Researcher: How can one small protein grip a surface that mixes acidic side chains, greasy aromatic patches and an exposed strand edge? The target is a tetratricopeptide repeat protein from Pseudomonas, and the binder has 66 residues.

Target sequence: MTTKLKIARNHLEHGRLSSALKILKPLSEAGNAEAMFLHSTFSIAKTENDEEFDSRRLTLLKKSADLGFPEAIYELAVCYDTGDLVDQDQEHAAKLFEKACIGGFPHAEFMHGLNLYYGYHGITRDENAGLKLIRRAQEAGVPEAHEFLEKIS

Starting minibinder: MAAAKRGFRRSVLERLLAQLEELREEYEEADGSDSDESERAFSSVLVSEIAIGAFLRSSTRYVVDI

Modeller: Charges need partners, nonpolar patches need covering, and a strand edge offers backbone hydrogen bonds. The starting binder meets these with two helices and a short strand. All structures and binding effects here are computed, not measured. I'll label target residues as such; the rest are the binder's.

Researcher: Phe8 has no steady contact, Ile50 rests on target Phe110, Met111 and Leu114, and Tyr62 on target Leu12, Leu17, Thr41 and Phe42. Do Phe8Arg, Ile50Phe and Tyr62Ile weaken or strengthen binding?

Modeller: They strengthen predicted binding, and this variant becomes the working design. Arg8 forms salt bridges with target Asp54 and Asp84. Phe50 trades target Met111 for target Glu144, Glu147 and Phe148, while Ile62 keeps the backbone hydrogen bonds to target Thr41 and Ser43. Charge pairing and broader packing plausibly help, though no mutation can be credited alone.

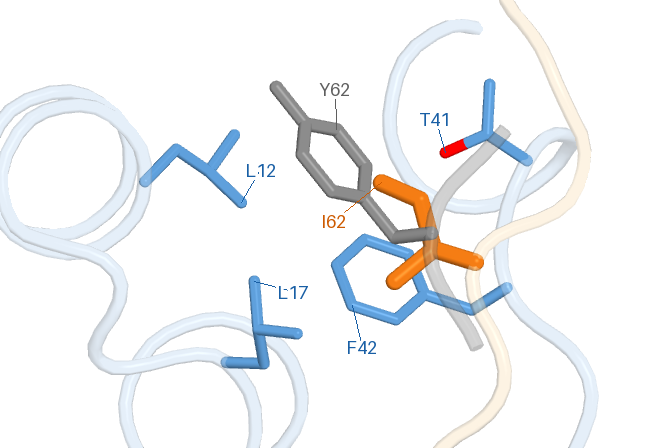
Tyr62Ile, with the old side chain gray, the new one orange, and target Leu12, Leu17, Thr41 and Phe42 blue. Here and below, any dashes link polar atoms that lie close in one sampled model; some don't hold up in repeat predictions, and the text doesn't count them.

Researcher: Glu39 pairs with target Arg125, while Thr60 and Asp65 graze target Thr41 and Ala45, respectively. Do Glu39Asn, Thr60Gly and Asp65Leu improve recognition?

Modeller: No, predicted recognition worsens sharply, so they are dropped. Asn39 loses the salt bridge, and Gly60 and Leu65 remain peripheral. Arg40 and Arg61 also lose hydrogen bonds. The missing charge and a floppier, glycine-bearing loop may both contribute.

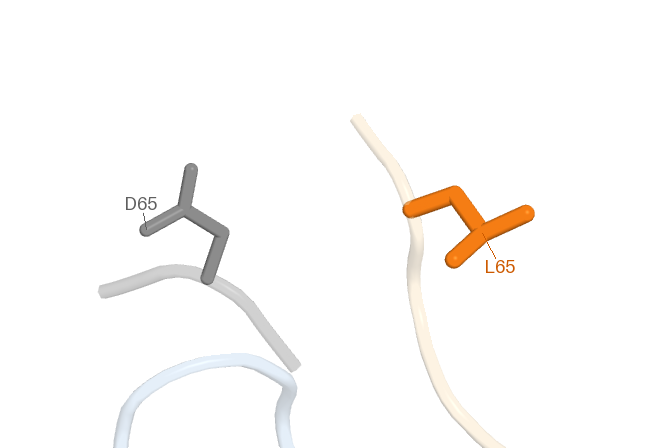
Asp65Leu, with the old binder laid onto the new pose and no target residue near enough to draw.

Researcher: Phe42 brushes target Tyr118, Ile62 pairs with the target strand, and Val63 touches target Ala45. Which way does affinity move with Phe42Met, Ile62Lys and Val63Trp?

Modeller: Downward in the prediction, so the working design stands. Met42 has no steady partner, Trp63 lies against target Leu17, and Lys62 loses both the packing and the backbone pairing. A charged side chain probably suits that nonpolar patch poorly, although its effect isn't isolated.

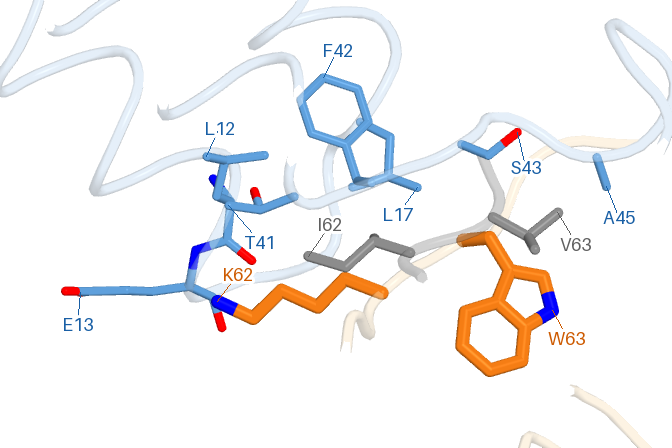
Ile62Lys and Val63Trp near target Leu17, Thr41, Phe42, Ser43 and Ala45.

Researcher: Val12, in the first helix, touches target Asp84. Arg40, in the second, contacts target Tyr120 and bonds to the backbone of target Tyr118. Do Val12Tyr and Arg40Phe weaken or strengthen binding?

Modeller: They greatly weaken predicted binding and are discarded. The binder has no reliable placement, so new contacts can't be read. Crowding by either ring is only a guess.

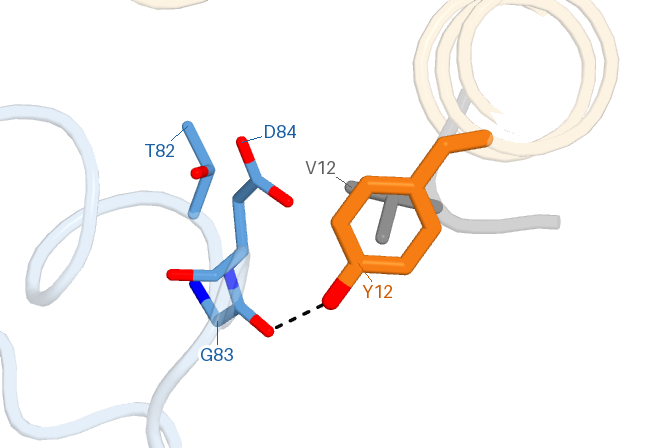
Val12Tyr beside target Thr82, Gly83 and Asp84.

Researcher: Along the second helix, Glu39 pairs with target Arg125, Leu46 lies on target Phe148 and Lys151, and Arg57 pairs with target Glu144. Do Glu39Val, Leu46Tyr and Arg57Leu improve recognition?

Modeller: No, modelled recognition is far worse, and none is kept. Again, no trustworthy arrangement emerges. Removing charged partners while enlarging a packed side chain could be responsible, but there are no contacts to confirm it.

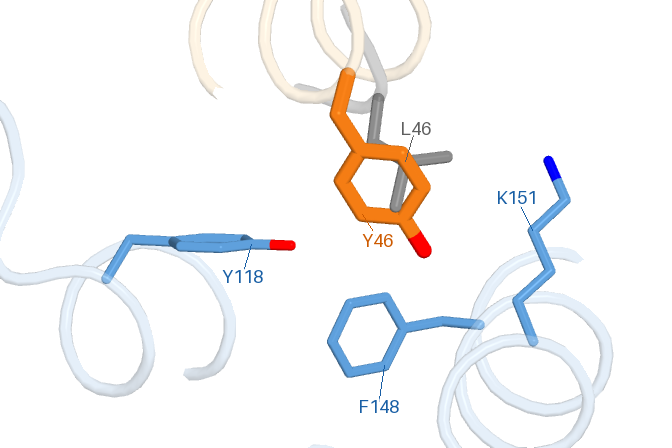
Leu46Tyr with target Tyr118, Phe148 and Lys151.

Researcher: Val47 sits against target Tyr118 and Tyr120. Arg57 pairs with target Glu144, and Arg61 with target Asp50. Where does affinity go with Val47Met, Arg57His and Arg61Ile?

Modeller: Predicted affinity stays about level, and the working design is unchanged. Met47 additionally reaches target Leu114, while His57 and Ile61 have no lasting contacts. Extra packing may offset the losses, or those salt bridges may be worth little, as is common where water competes for the charges.

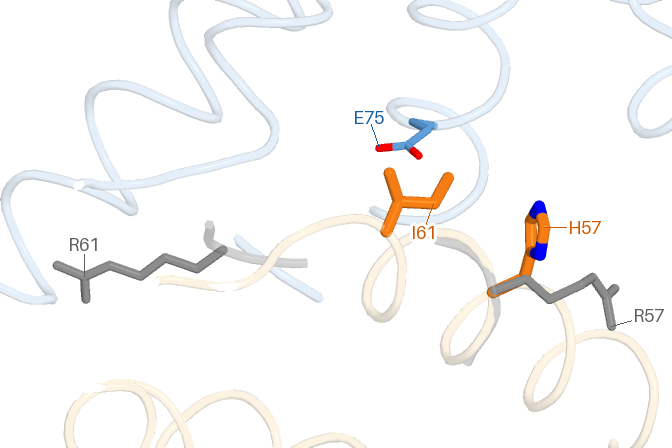
Arg61Ile and Arg57His with target Glu75, the old binder laid onto the new pose.

Researcher: Ala3, in the opening loop, has no steady contact, and Val12 touches target Asp84. Do Ala3Ser and Val12Ile weaken or strengthen binding?

Modeller: They weaken computed binding greatly and are set aside. Ser3 stays free and Ile12 still touches target Asp84. Elsewhere, Arg8 loses packing and Glu39 its salt bridge, while Phe42 and Phe50 gain contacts. The local contacts don't explain so large a fall.

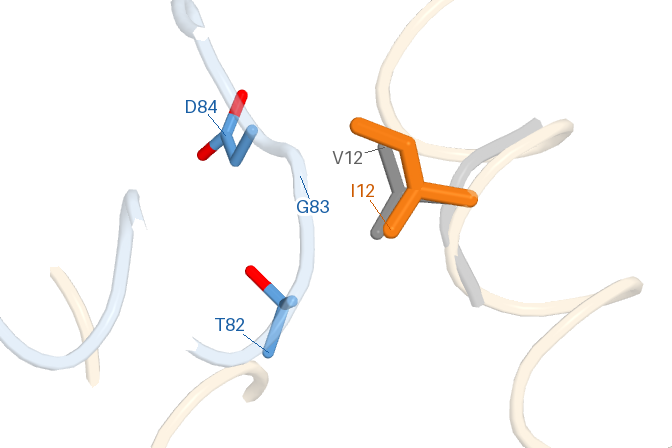
Val12Ile beside target Thr82, Gly83 and Asp84.

Researcher: Binder Ser43 touches target Tyr118 and hydrogen-bonds to target Tyr120, while Asp65 skims target Ala45. Do Ser43Phe and Asp65Val confer better recognition?

Modeller: No, predicted recognition is much poorer, so neither stays. Phe43 meets target Tyr117 and Tyr118 without the hydrogen bond, and Val65 meets target Leu17. The binder shifts, and Glu39 loses its salt bridge. A ring may be too bulky where serine fits.

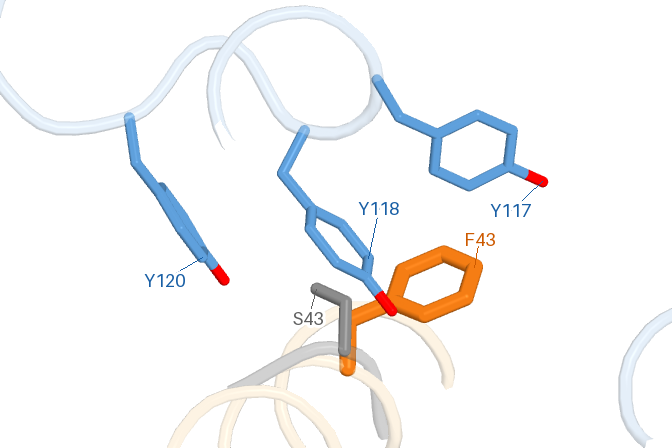
Ser43Phe among target Tyr117, Tyr118 and Tyr120.

Researcher: Ser44 bonds to target Tyr120 through both backbone and side chain, and Gly53 has no steady partner. Which direction does affinity take with Ser44Ala and Gly53Val?

Modeller: Upward, as modelled, and both join the working design. Ala44 keeps the backbone bond, Val53 reaches target Glu144, and Arg57 gains target His107, though Arg40 and Arg61 lose contacts. Both replacements favor a helix more than their predecessors, so they may steady the second helix as well as extend its packing.

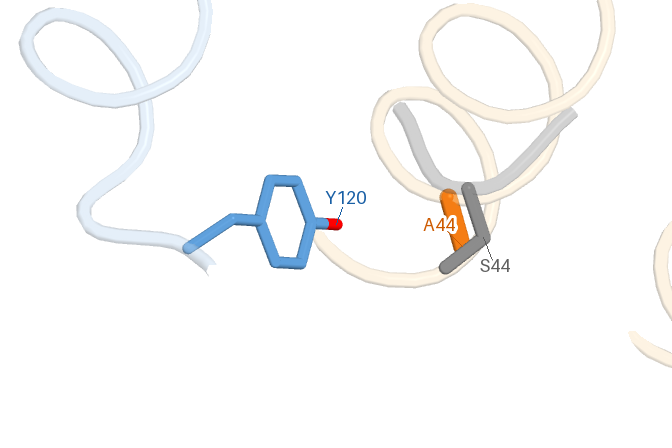
Ser44Ala next to target Tyr120.

Researcher: Leu16 leans on target Thr82, and Leu46 on target Phe148 and Lys151. Do Leu16Ile and Leu46Asn weaken or strengthen binding?

Modeller: They severely weaken predicted binding and are left out. Ile16 keeps its partner. Asn46 hydrogen-bonds to target Tyr118 and Lys151 but leaves target Phe148. New hydrogen bonds must repay the cost of shedding water, and these may not make up for the lost nonpolar contact.

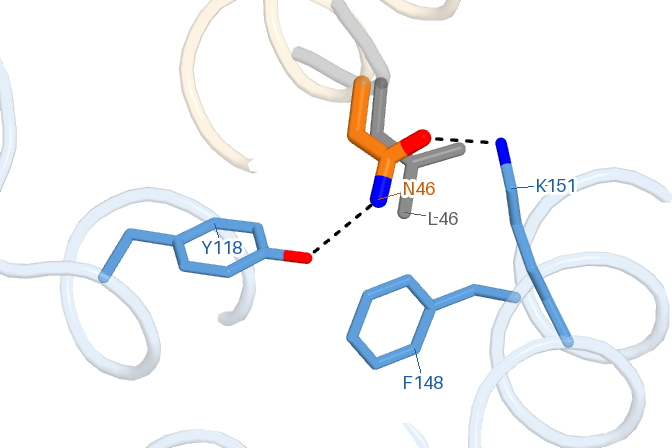
Leu46Asn with target Tyr118, Phe148 and Lys151.

Researcher: Binder Ser43 still bonds to target Tyr120. In the loop, Ser58 now bonds to target Glu75, and Arg61 pairs with target Glu71 and Glu75. Do Ser43Leu, Ser58Leu and Arg61Met improve recognition?

Modeller: No, computed recognition worsens, so the working design holds. Leu58 covers target Glu75 and Val78, and Met61 makes backbone bonds to target Thr41 and Ser43. Leu43 keeps target Tyr118, but both it and Ala44 lack the bonds to target Tyr120, which may outweigh the gains.

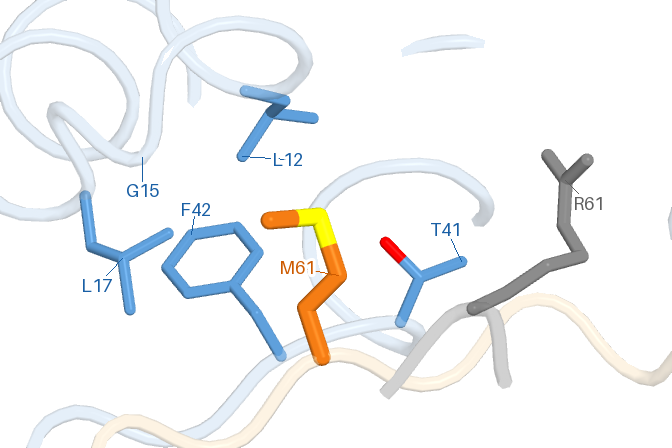
Arg61Met near target Leu12, Leu17, Thr41 and Phe42, the old binder laid onto the new pose.

Researcher: Phe50 lies among target Phe110, Leu114, Glu144, Glu147 and Phe148, and Phe55 against target Thr82 and Asp84. Which way does affinity move with Phe50Tyr and Phe55Tyr?

Modeller: Essentially nowhere in the prediction, so the phenylalanines remain. Both rings keep most of their packing, and Tyr50 bonds to the backbone of target Phe148, while Glu49 loses its salbridge partner, target Lys151. The hydroxyls seem tolerated without net benefit.

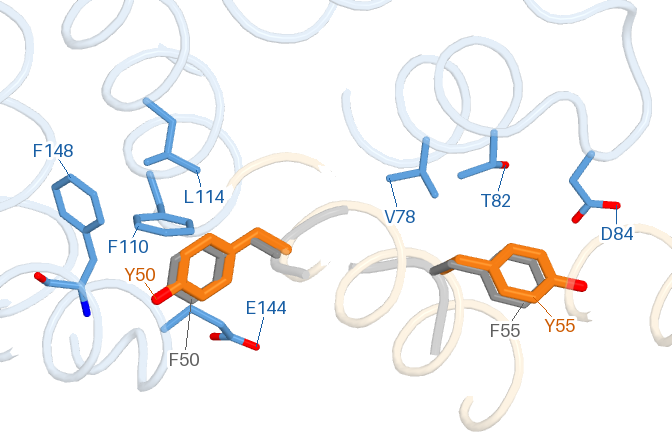
Phe50Tyr and Phe55Tyr with target Thr82, Asp84, Phe110, Leu114, Glu144 and Phe148.

Researcher: Ala4 has no steady contact, and Ser58 hydrogen-bonds to target Glu75. Do Ala4Arg and Ser58Thr weaken or strengthen binding?

Modeller: They strengthen modelled binding, and both are carried forward. Thr58 nestles against target Glu75 and Val78, and Arg61 regains target Ser43 and Asp50. Threonine's extra methyl may help seat the loop. Arg4 finds no fixed partner, though longer-range attraction to the acidic surface could contribute.

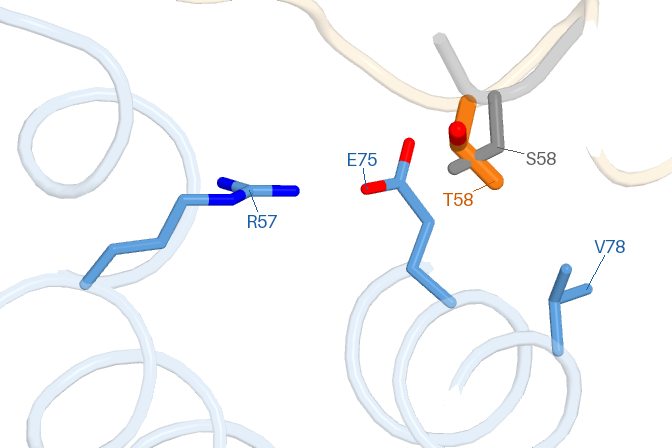
Ser58Thr with target Arg57, Glu75 and Val78.

Researcher: Leu16 touches target Thr82. Val64 rests on target Phe42 and makes backbone bonds with target Ser43 and Ala45. Do Leu16Met and Val64Thr improve recognition?

Modeller: No, predicted recognition declines, and neither is adopted. Met16 keeps its contact, but Thr64 only touches target Ser43, without the strand pairing, and Arg61 loses its regained partners. Threonine resembles valine in shape, so its polarity is a plausible cause.

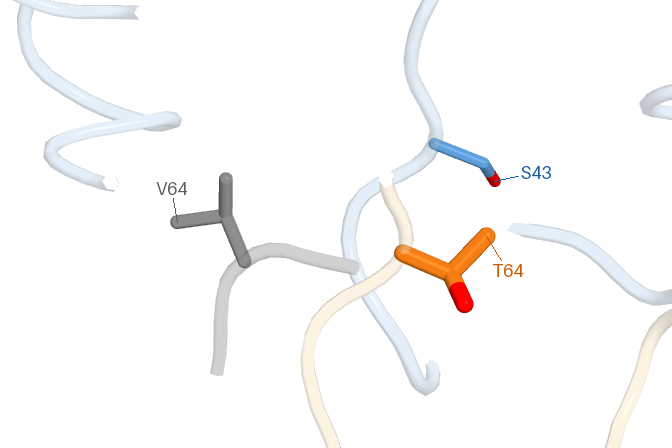
Val64Thr beside target Ser43, the old binder laid onto the new pose.

Researcher: Val12 still touches target Asp84, and Glu22, further along that helix, has no steady partner. Where does affinity move with Val12Ile and Glu22Ala?

Modeller: Computed affinity roughly stays put, and the working design is retained. Ile12 keeps the same contact, Ala22 makes none that lasts, and Val64 picks up target Ser18. Isoleucine apparently fits here without adding much.

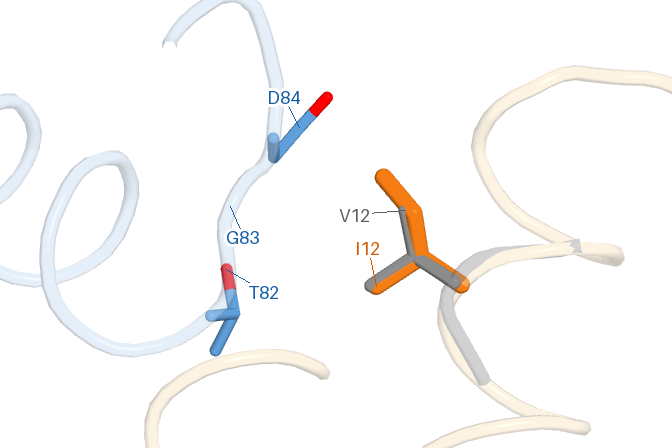
Val12Ile with target Thr82, Gly83 and Asp84.

Researcher: With Ala3 still free and Val12 against target Asp84, do Ala3Ser and Val12Ile weaken or strengthen binding in this working design?

Modeller: Neither; predicted binding is about steady, and they aren't kept. Ser3 remains free and Ile12 touches target Asp84. The same pair fares far worse in the earlier working design, so its effect may depend on the surrounding sequence or reflect uncertainty in the predictions.

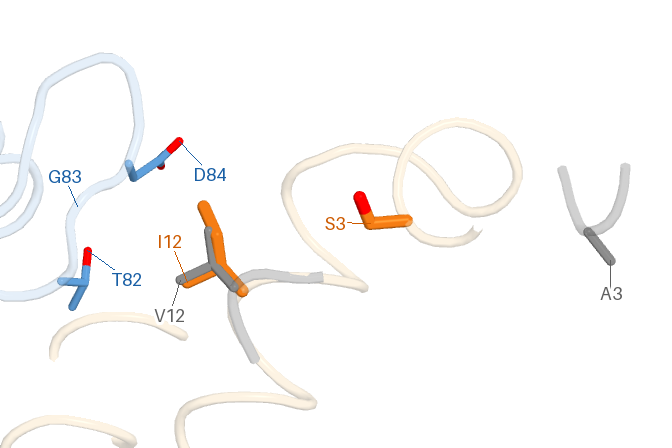
Val12Ile and Ala3Ser with target Thr82, Gly83 and Asp84.

Researcher: Which design comes out best overall?

Modeller: The one carrying Ala4Arg, Phe8Arg, Ser44Ala, Ile50Phe, Gly53Val, Ser58Thr and Tyr62Ile. It is predicted to bind far better than the start, with a confidently modelled interface.

Final sequence: MAARKRGRRRSVLERLLAQLEELREEYEEADGSDSDESERAFSAVLVSEFAIVAFLRTSTRIVVDI

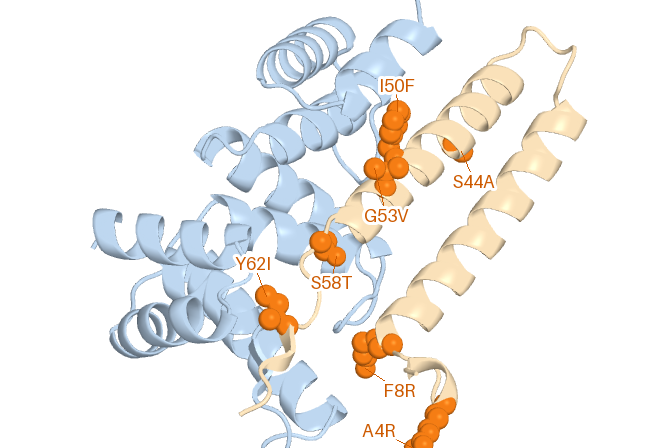
The whole final complex, with the target pale blue, the binder pale orange and side chains that differ from the start as orange spheres.

Researcher: What does this target want from a binder?

Modeller: On the first helix, the predictions favor arginine at 8, facing target Asp54, and modest nonpolar residues at 12 and 16. On the second, they favor leucine at 46, a nonpolar residue at 47, aromatic rings at 50 and 55, and valine at 53. Small residues suit the target's tyrosines: serine at 43 for its hydrogen bond, and alanine at 44. Threonine suits loop position 58, and branched nonpolar residues at 62 and 64 accompany intact backbone pairing with the target strand.

The predictions disfavor bulk at 43, polar or charged replacements at 46, 62 and 64, and removing the acid at 39 that faces target Arg125. The salt bridges from 57 and 61 look more negotiable. Because the mutations come in groups, each preference is an inference, but together they favor keeping nonpolar packing and strand pairing over trading them for extra side-chain hydrogen bonds.